Interviewer: What is the target, and where does the binder sit on it?

Designer: It is a NUDIX domain-containing protein from Pelagibacterium, possibly just one domain of it. The site is mostly loops, with some strand and helix, and mixes charged and nonpolar patches. The binder is a 65-residue minibinder with two helices. Every structure and binding outcome here is computed, not measured.

Interviewer: The target sequence is: MTALVAKACPVVLREGTEGTEILVFEHPLAGVQIVKGTIEPGETKQAAALRELAEEAGLRDGRVIRTLGESAEIDDGQVWTFVLVDARDLPNAWVFHTLDDGGHDFAFFWHQLDAAPDARWHPIFIPALAFIRSRLAA

The starting binder is: REEDRDDETILIVEFPIHVTVMATAKAIGMPEAEALRVSLALYRAAKAILDAEHREQRERRRRQQ

Folding the sequences together gives this model.
């Protein structure tokens, strides 16, 4: 049995006028996603979550609140650890230009936490959002 | 890293299936929630096929050693 690939998924929330919102982004080729990346050798889950926020969203001042939980049932062959991160004074939307895979503009925005994903969402993040909601206290 | 690149390639290669499913569902009047469930099932099936092909390639290399 091949070892599972460990992923860290930082969860950034804010309180909006219509309820709690979660930070997501639209990849120009792969749809709406939540920030996620491979935990590197010797790296903690918390450090990986903060590093991925810096690399993919440009957020360098996030602070880990706690780990929400882990799931091996999101994507086959992977274990995703969801890490709640506090980051304040973020814009309602922004674009971050990455250099990975020839460069992409990730368009960040806020999704109502309790709203169902729509057609723009990459389908693997449907169960990811469901897991996050189940781990958050209402 | 190569694992991150492989993940991104799978996401980018398999997302056109999602787009096709959602466009087809809209054209025939299928509810969006149902279409999303179909799309997730197809993504998982496609990934399982790719994983099986990788296992078969590893088995062939072992047999040739």
């Amino acid at each position: 049995m091949t070892a599972l690939v460990a992923k860290a998924c930082p969860v950034v929330l804010r309180e909006g006028t219509e309820g709690t919102e979660i930070l997501v982004f639209e990849h120009p080729l792969a749809g709406v996603q939540i920030v996620k990346g491979t935990i590197e050798p010797g790296e903690t889950k918390q450090a990986a979550a903060l590093r991925e926020l810096a690399e993919e969203a440009g957020l360098r001042d996030g602070r880990v609140i706690r780990t929400l939980g882990e799931s091996a049932e999101i994507d086959d062959g992977q274990v995703w650890t969801f890490v709640l991160v506090d980051a304040r004074d973020l814009p309602n939307a922004w674009v971050f230009h990455t250099l990975d895979d020839g460069g992409h503009d990730f368009a960040f925005f806020w999704h109502q936490l309790d709203a169902a994903p729509d057609a723009r969402w990459h389908p693997i993040f449907i169960p990811a959002l469901a897991f996050i909601r189940s781990r958050l206290a209402a | 890293r190569e694992e991150d690149r492989d993940d991104e390639t799978i996401l980018i290669v398999e997302f056109p299936i999602h787009v096709t499913v959602m466009a087809t569902a809209k054209a025939i009047g299928m509810p969006e929630a149902e279409a999303l469930r179909v799309s997730l099932a197809l993504y998982r099936a496609a990934k399982a096929i790719l994983d099986a092909e990788h296992r078969e390639q590893r088995e062939r290399r072992r047999r040739q050693q």

Each candidate is compared with the best design so far, the parent sequence. What does S39D do?

Designer: Binder S39, on helix 2, only grazes target P123. The candidate ranks far lower, and no reliable bound arrangement emerges. A charge beside a nonpolar proline ring may lose water without gaining a partner.

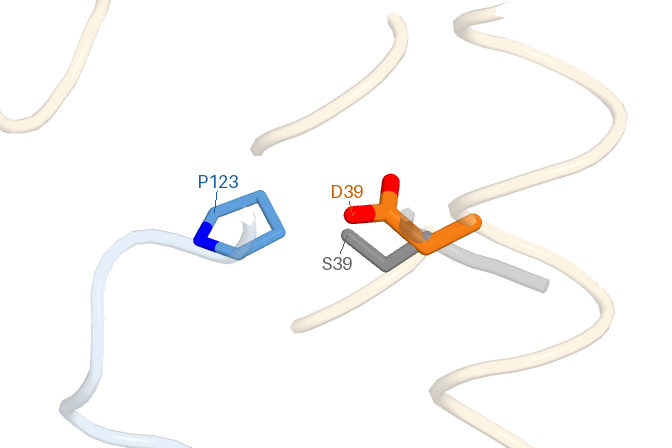
S39D near target P123, overlaid on the parent's pose, with the old side chain gray, the new one orange and target residues blue. These views use one predicted model apiece and draw its polar contacts as dashes; the text goes by what most predictions agree on, which may be fewer bonds.

Interviewer: And S39F, at the same position?

Designer: Replacing that light touch on target P123 with phenylalanine brings a large predicted loss, with the binder's placement again uncertain. Both replacements are bigger than serine, so space may be the shared problem.

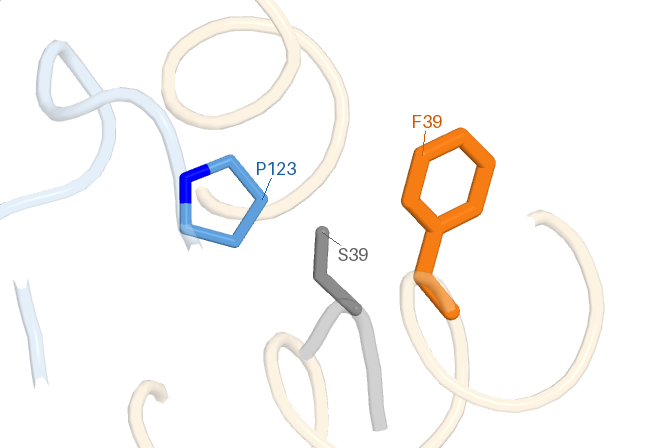
S39F near target P123, overlaid on the parent's pose.

Interviewer: What about E8D?

Designer: Binder E8, on helix 1, lies near two like charges, target E56 and D101. This candidate comes out far ahead in the prediction and becomes the parent sequence. D8 is still near target D101 but no longer near E56, and binder E32 loses a hydrogen bond to the backbone of target A119. Aspartate is one carbon shorter, which probably eases repulsion from this acidic patch.

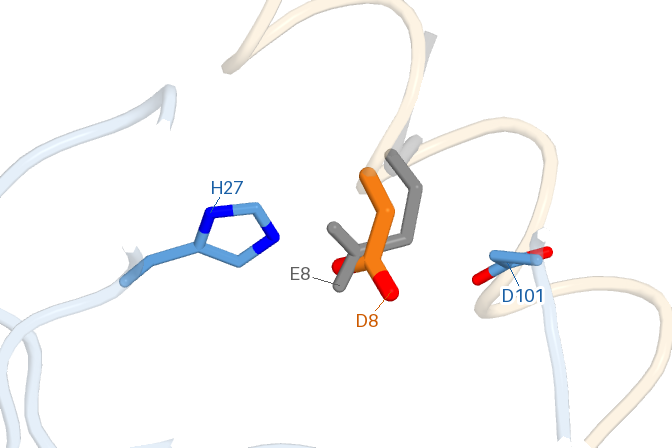
E8D with target H27 and D101.

Interviewer: How does F15Y fare?

Designer: Binder F15, on helix 1, rests against target A30, G31 and H122. The candidate scores far below the parent sequence and has no dependable pose. Tyrosine adds only a hydroxyl, but that group needs room and a hydrogen-bond partner, which this parent may not offer.

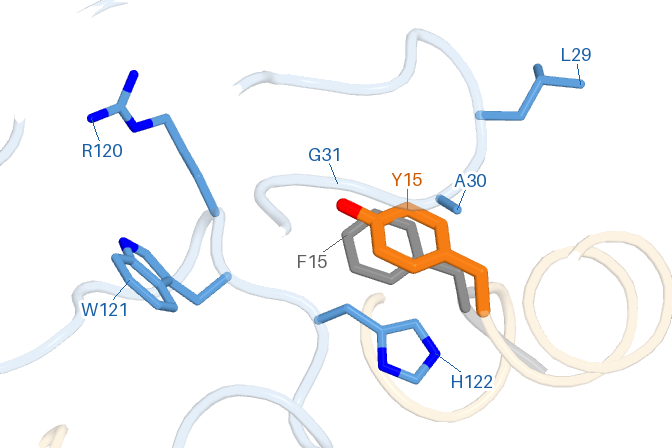
F15Y with target L29 to G31 and R120 to H122.

Interviewer: Suppose F15Y comes with D7E?

Designer: Binder D7, on helix 1, forms a salt bridge with target K7, while F15 lies on target A30, G31 and H122. The pair is predicted to impair binding greatly, and the complex is too uncertain to read. F15Y alone already ranks far lower, so the effect of lengthening D7 is unclear.

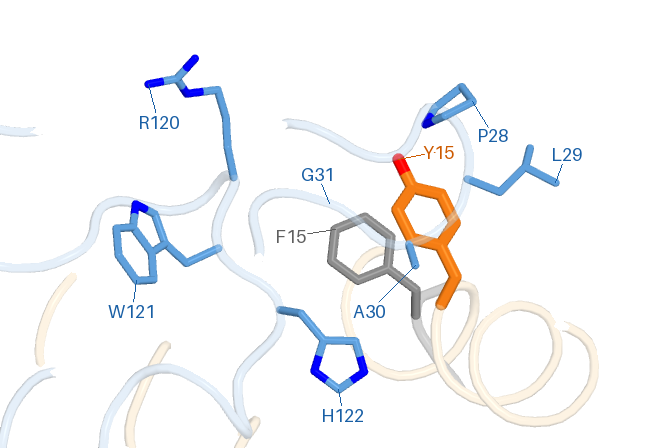
F15Y with target P28 to G31 and R120 to H122.

Interviewer: And D7E with Y43R?

Designer: D7 pairs with target K7. Binder Y43, on helix 2, hydrogen-bonds to target D75 and leans on H122 and I124. This candidate ranks far lower, with no convincing placement. The longer acid might misalign the salt bridge, or the lost ring might matter, but the two cannot be separated here.

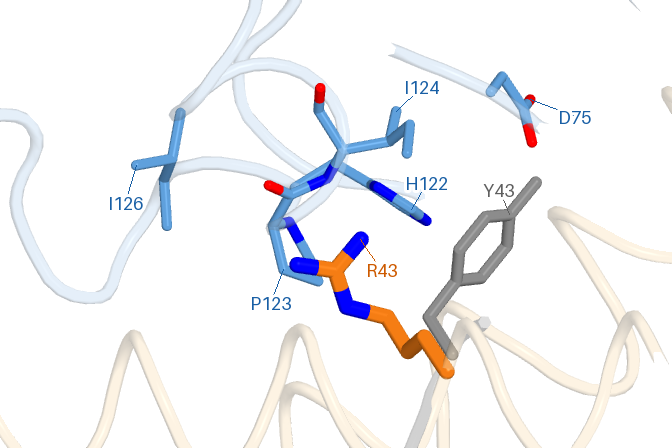
Y43R overlaid on the parent's pose, with target D75, H122, P123, I124 and I126.

Interviewer: What happens with I12T and E32Y?

Designer: Binder I12, on helix 1, nestles against target H27 and L29, and E32, on helix 2, brushes target P117, D118 and A119. The result is a large predicted loss without a trustworthy pose. Threonine is smaller and more polar, so it may cover that leucine poorly, though the bulky tyrosine could also be responsible.

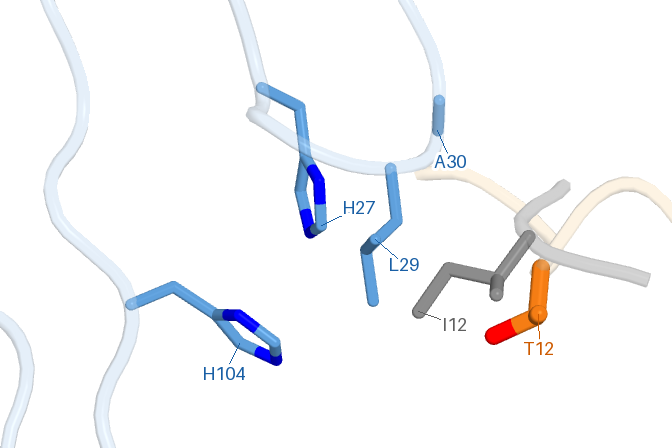
I12T overlaid on the parent's pose, with target H27, L29, A30 and H104.

Interviewer: How about D4N with R44K?

Designer: Binder D4, on helix 1, makes a salt bridge with target K7, touches G37, hydrogen-bonds to the side chain and backbone of T38, and sits near the like charge of E52. Binder R44, on helix 2, hydrogen-bonds to the backbone of target E73 and I74. The candidate ranks about level, so the parent sequence stays.

N4 simply rests on target T38, and K44 only skims target E73, I74 and I124. Binder D7 now lies near target D75, while binder D51 is no longer near target D76. Removing a charge beside target E52 may help offset the lost bonds.

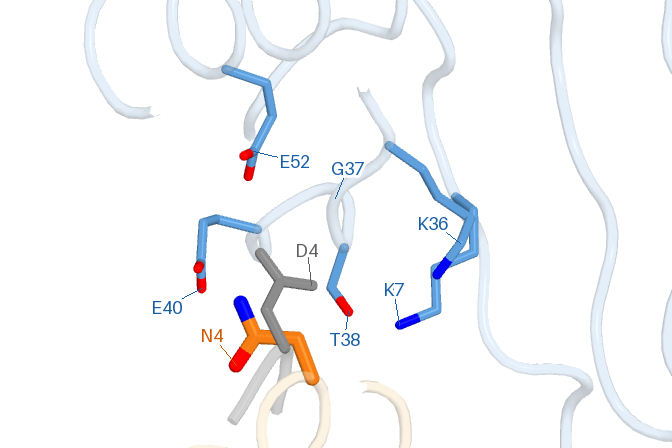
D4N with target K7, K36, G37, T38, E40 and E52.

Interviewer: What does M22F do?

Designer: Binder M22, on helix 1, lies against target A119. The candidate comes out far behind in the prediction, and its position on the target is unresolved. A rigid ring may not fit where flexible methionine can bend around the loop.

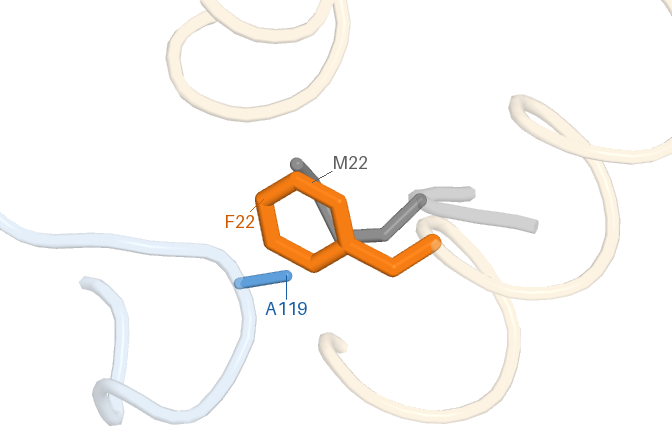
M22F beside target A119.

Interviewer: And L11Q together with M22L?

Designer: Binder L11, on helix 1, contacts target H122, and M22 contacts target A119. This scores far below the parent sequence, with no reliable contacts to inspect. Glutamine may spoil a nonpolar contact with the histidine ring, and branched leucine may fit less well than methionine. Either could explain it.

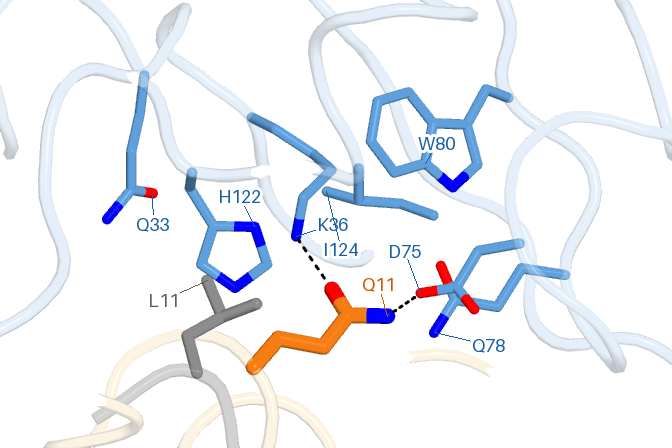
L11Q with target residues including Q33, K36, H122 and I124.

Interviewer: What about V19Q with E32R?

Designer: Binder V19, on helix 1, has no lasting target contact, and E32 lightly touches target P117 to A119. A large predicted loss follows, and no clear pose emerges. Arginine might seem to suit target D118, and the contacts do not explain the result.

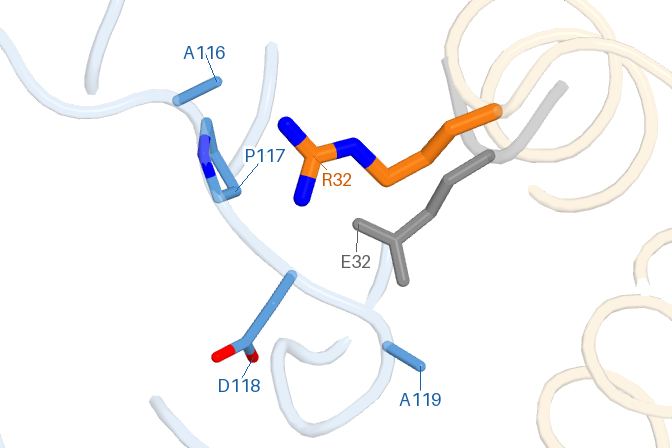
E32R with target A116 to A119.

Interviewer: How do D7F and F15L fare together?

Designer: D7 supplies a salt bridge to target K7, and F15 covers target A30, G31 and H122. The candidate ranks far lower. F7 finds no steady partner, and L15 touches target L29 and A30 but not G31 or H122. Binder D4 and R44 also lose hydrogen bonds to the backbone of target T38 and E73, respectively. Losing the charge pair, the broad aromatic contact or both is the likely cost.

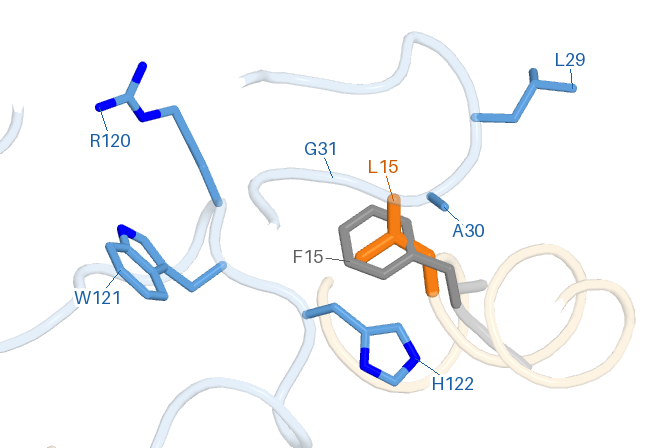
F15L with target L29 to G31 and R120 to H122.

Interviewer: What does E53L do?

Designer: Binder E53, on helix 2, makes no consistent contact with the target. The prediction is essentially unchanged, and the change is not kept. Leucine makes none either, so this position probably lies outside the interface.

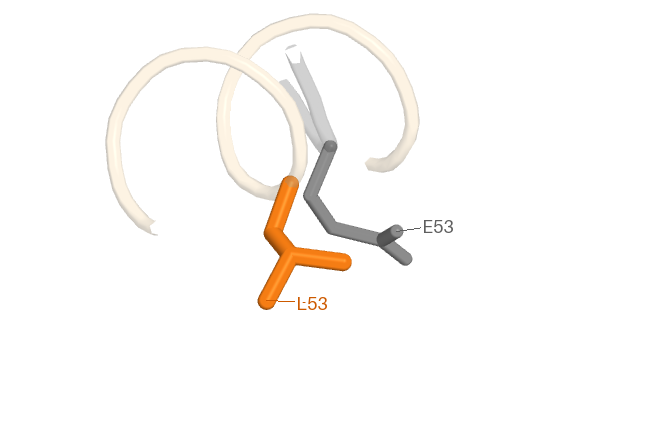
E53L, with no target residue close enough to draw.

Interviewer: And K26E?

Designer: Binder K26, on helix 1, also lacks a steady target partner. The candidate scores about the same, and the parent sequence stands. E26 has no partner either, though binder F15 picks up target L29 and binder Y43 settles against target D75. The charge at this position seems to matter little.

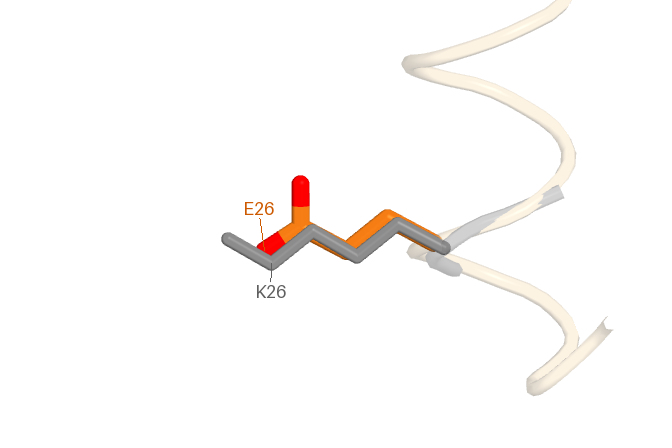
K26E, with no target residue near enough to show.

Interviewer: What happens when F15Y is combined with Y43R?

Designer: F15 sits on target A30, G31 and H122, while Y43 bonds to target D75 and touches H122 and I124. The pair is predicted to improve binding, and this candidate becomes the parent sequence.

Y15 keeps the old ring's contacts, adds target R120 and hydrogen-bonds to its backbone. R43 lies against target P123. Binder L11 gains a contact with target I124 and a hydrogen bond from its own backbone to target H122. In exchange, binder H18 loses its bonds to the backbone of target A119 and W121, binder M22 leaves target A119, and binder E14 comes near the like charge of target D75.

F15Y alone ranks far lower, as does Y43R with D7E, so context matters. Perhaps replacing Y43 lets the helices shift until the new hydroxyl finds a partner. No candidate has Y43R alone, so its own share is unknown.

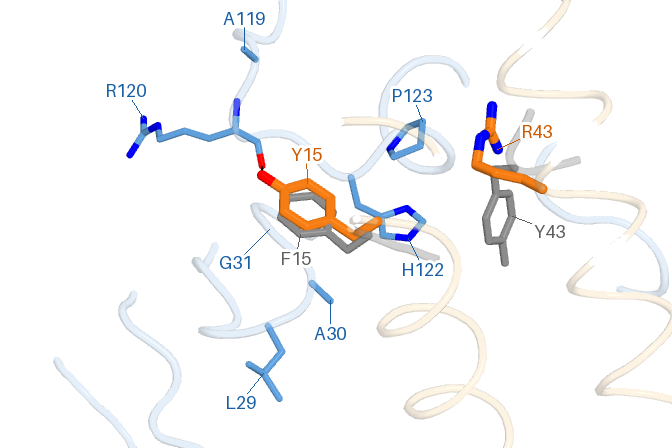
F15Y and Y43R with target L29 to G31, A119, R120, H122 and P123.

Interviewer: How does D4E fare?

Designer: D4 bridges to target K7 and hydrogen-bonds to T38, close to target E52. The candidate comes out far behind in the prediction, without a credible pose. The charge is the same, so reach is the likely cause: a longer acid may overshoot its partners and approach the target's own acids.

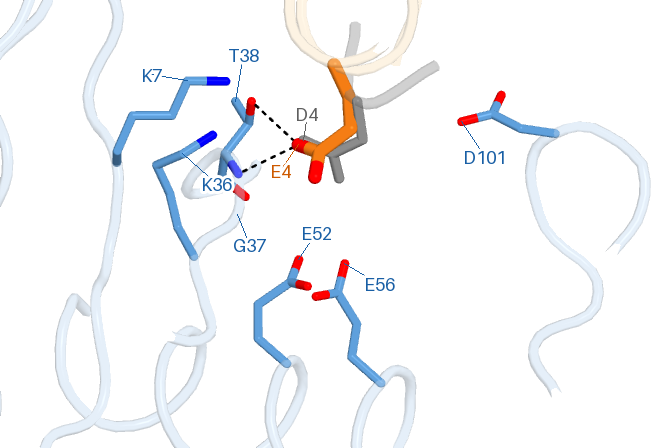
D4E with target K7, K36, G37, T38, E52, E56 and D101.

Interviewer: And D51E?

Designer: Binder D51, on helix 2, has no stable target contact in this parent sequence. The candidate ranks far lower. E51 has no such contact either, but the interface shifts. Binder L11 loses target I124 and binder R43 loses target P123. Binder D7 gains a salt bridge to target K36, binder E14 leaves target D75 and bonds to H122, and binder L36 meets target I126. These contacts do not show why so small a change costs so much.

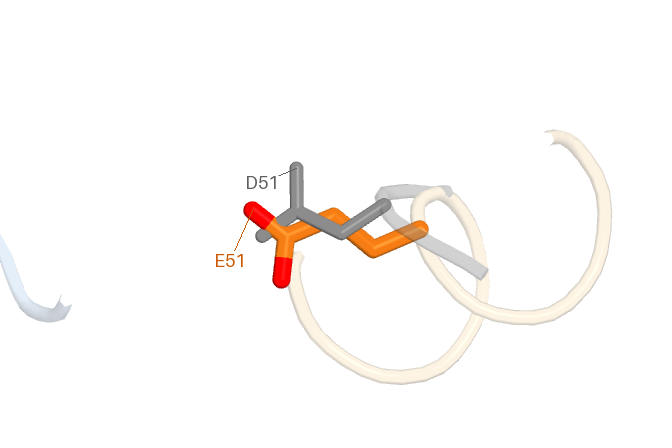
D51E, with no target residue within drawing distance.

Interviewer: Which design is best overall?

Designer: The one carrying E8D, F15Y and Y43R. It ranks far higher than the start, and its interface is predicted with confidence. Its sequence is: REEDRDDDTILIVEYPIHVTVMATAKAIGMPEAEALRVSLALRRAAKAILDAEHREQRERRRRQQ

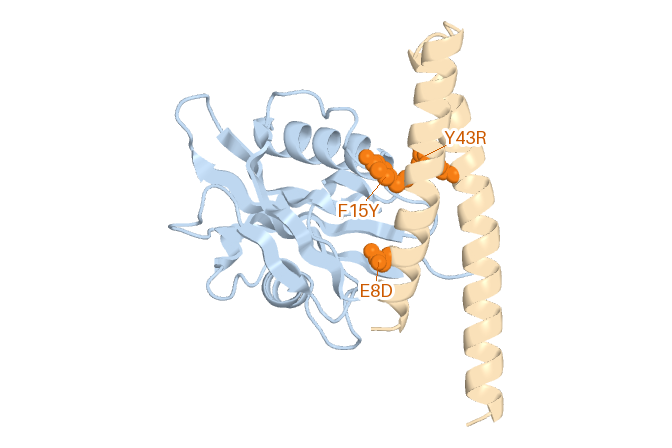
The whole complex, with the target pale blue, the binder pale orange and the side chains that differ from the start as orange spheres.

Interviewer: What does this target want from a binder?

Designer: The predictions favor short acids early in helix 1. Binder D4 and D7 pair with target K7, D4 also bonds to target T38, and D8 bonds to target H27. Glutamate ranks far lower at binder positions 4 and 8, probably because target acids lie nearby. The charge at position 4 may be dispensable, since asparagine is tolerated alongside R44K.

Further along, they favor nonpolar and aromatic side chains: binder L11 on target H122 and I124, I12 on target H27 and L29, and a ring at position 15 spanning target A30, G31 and H122. Tyrosine is favored there only together with binder R43, which meets target P123. On helix 2, the basic R44 and K47 engage target D76.

They disfavor aspartate or phenylalanine at binder position 39, phenylalanine at 22 and glutamate at 51. Polar replacements at 11 and 12 also look risky, though they appear only in paired changes. Overall, the predictions favor side chains matched in length as well as charge, with binder positions 15 and 43 considered together.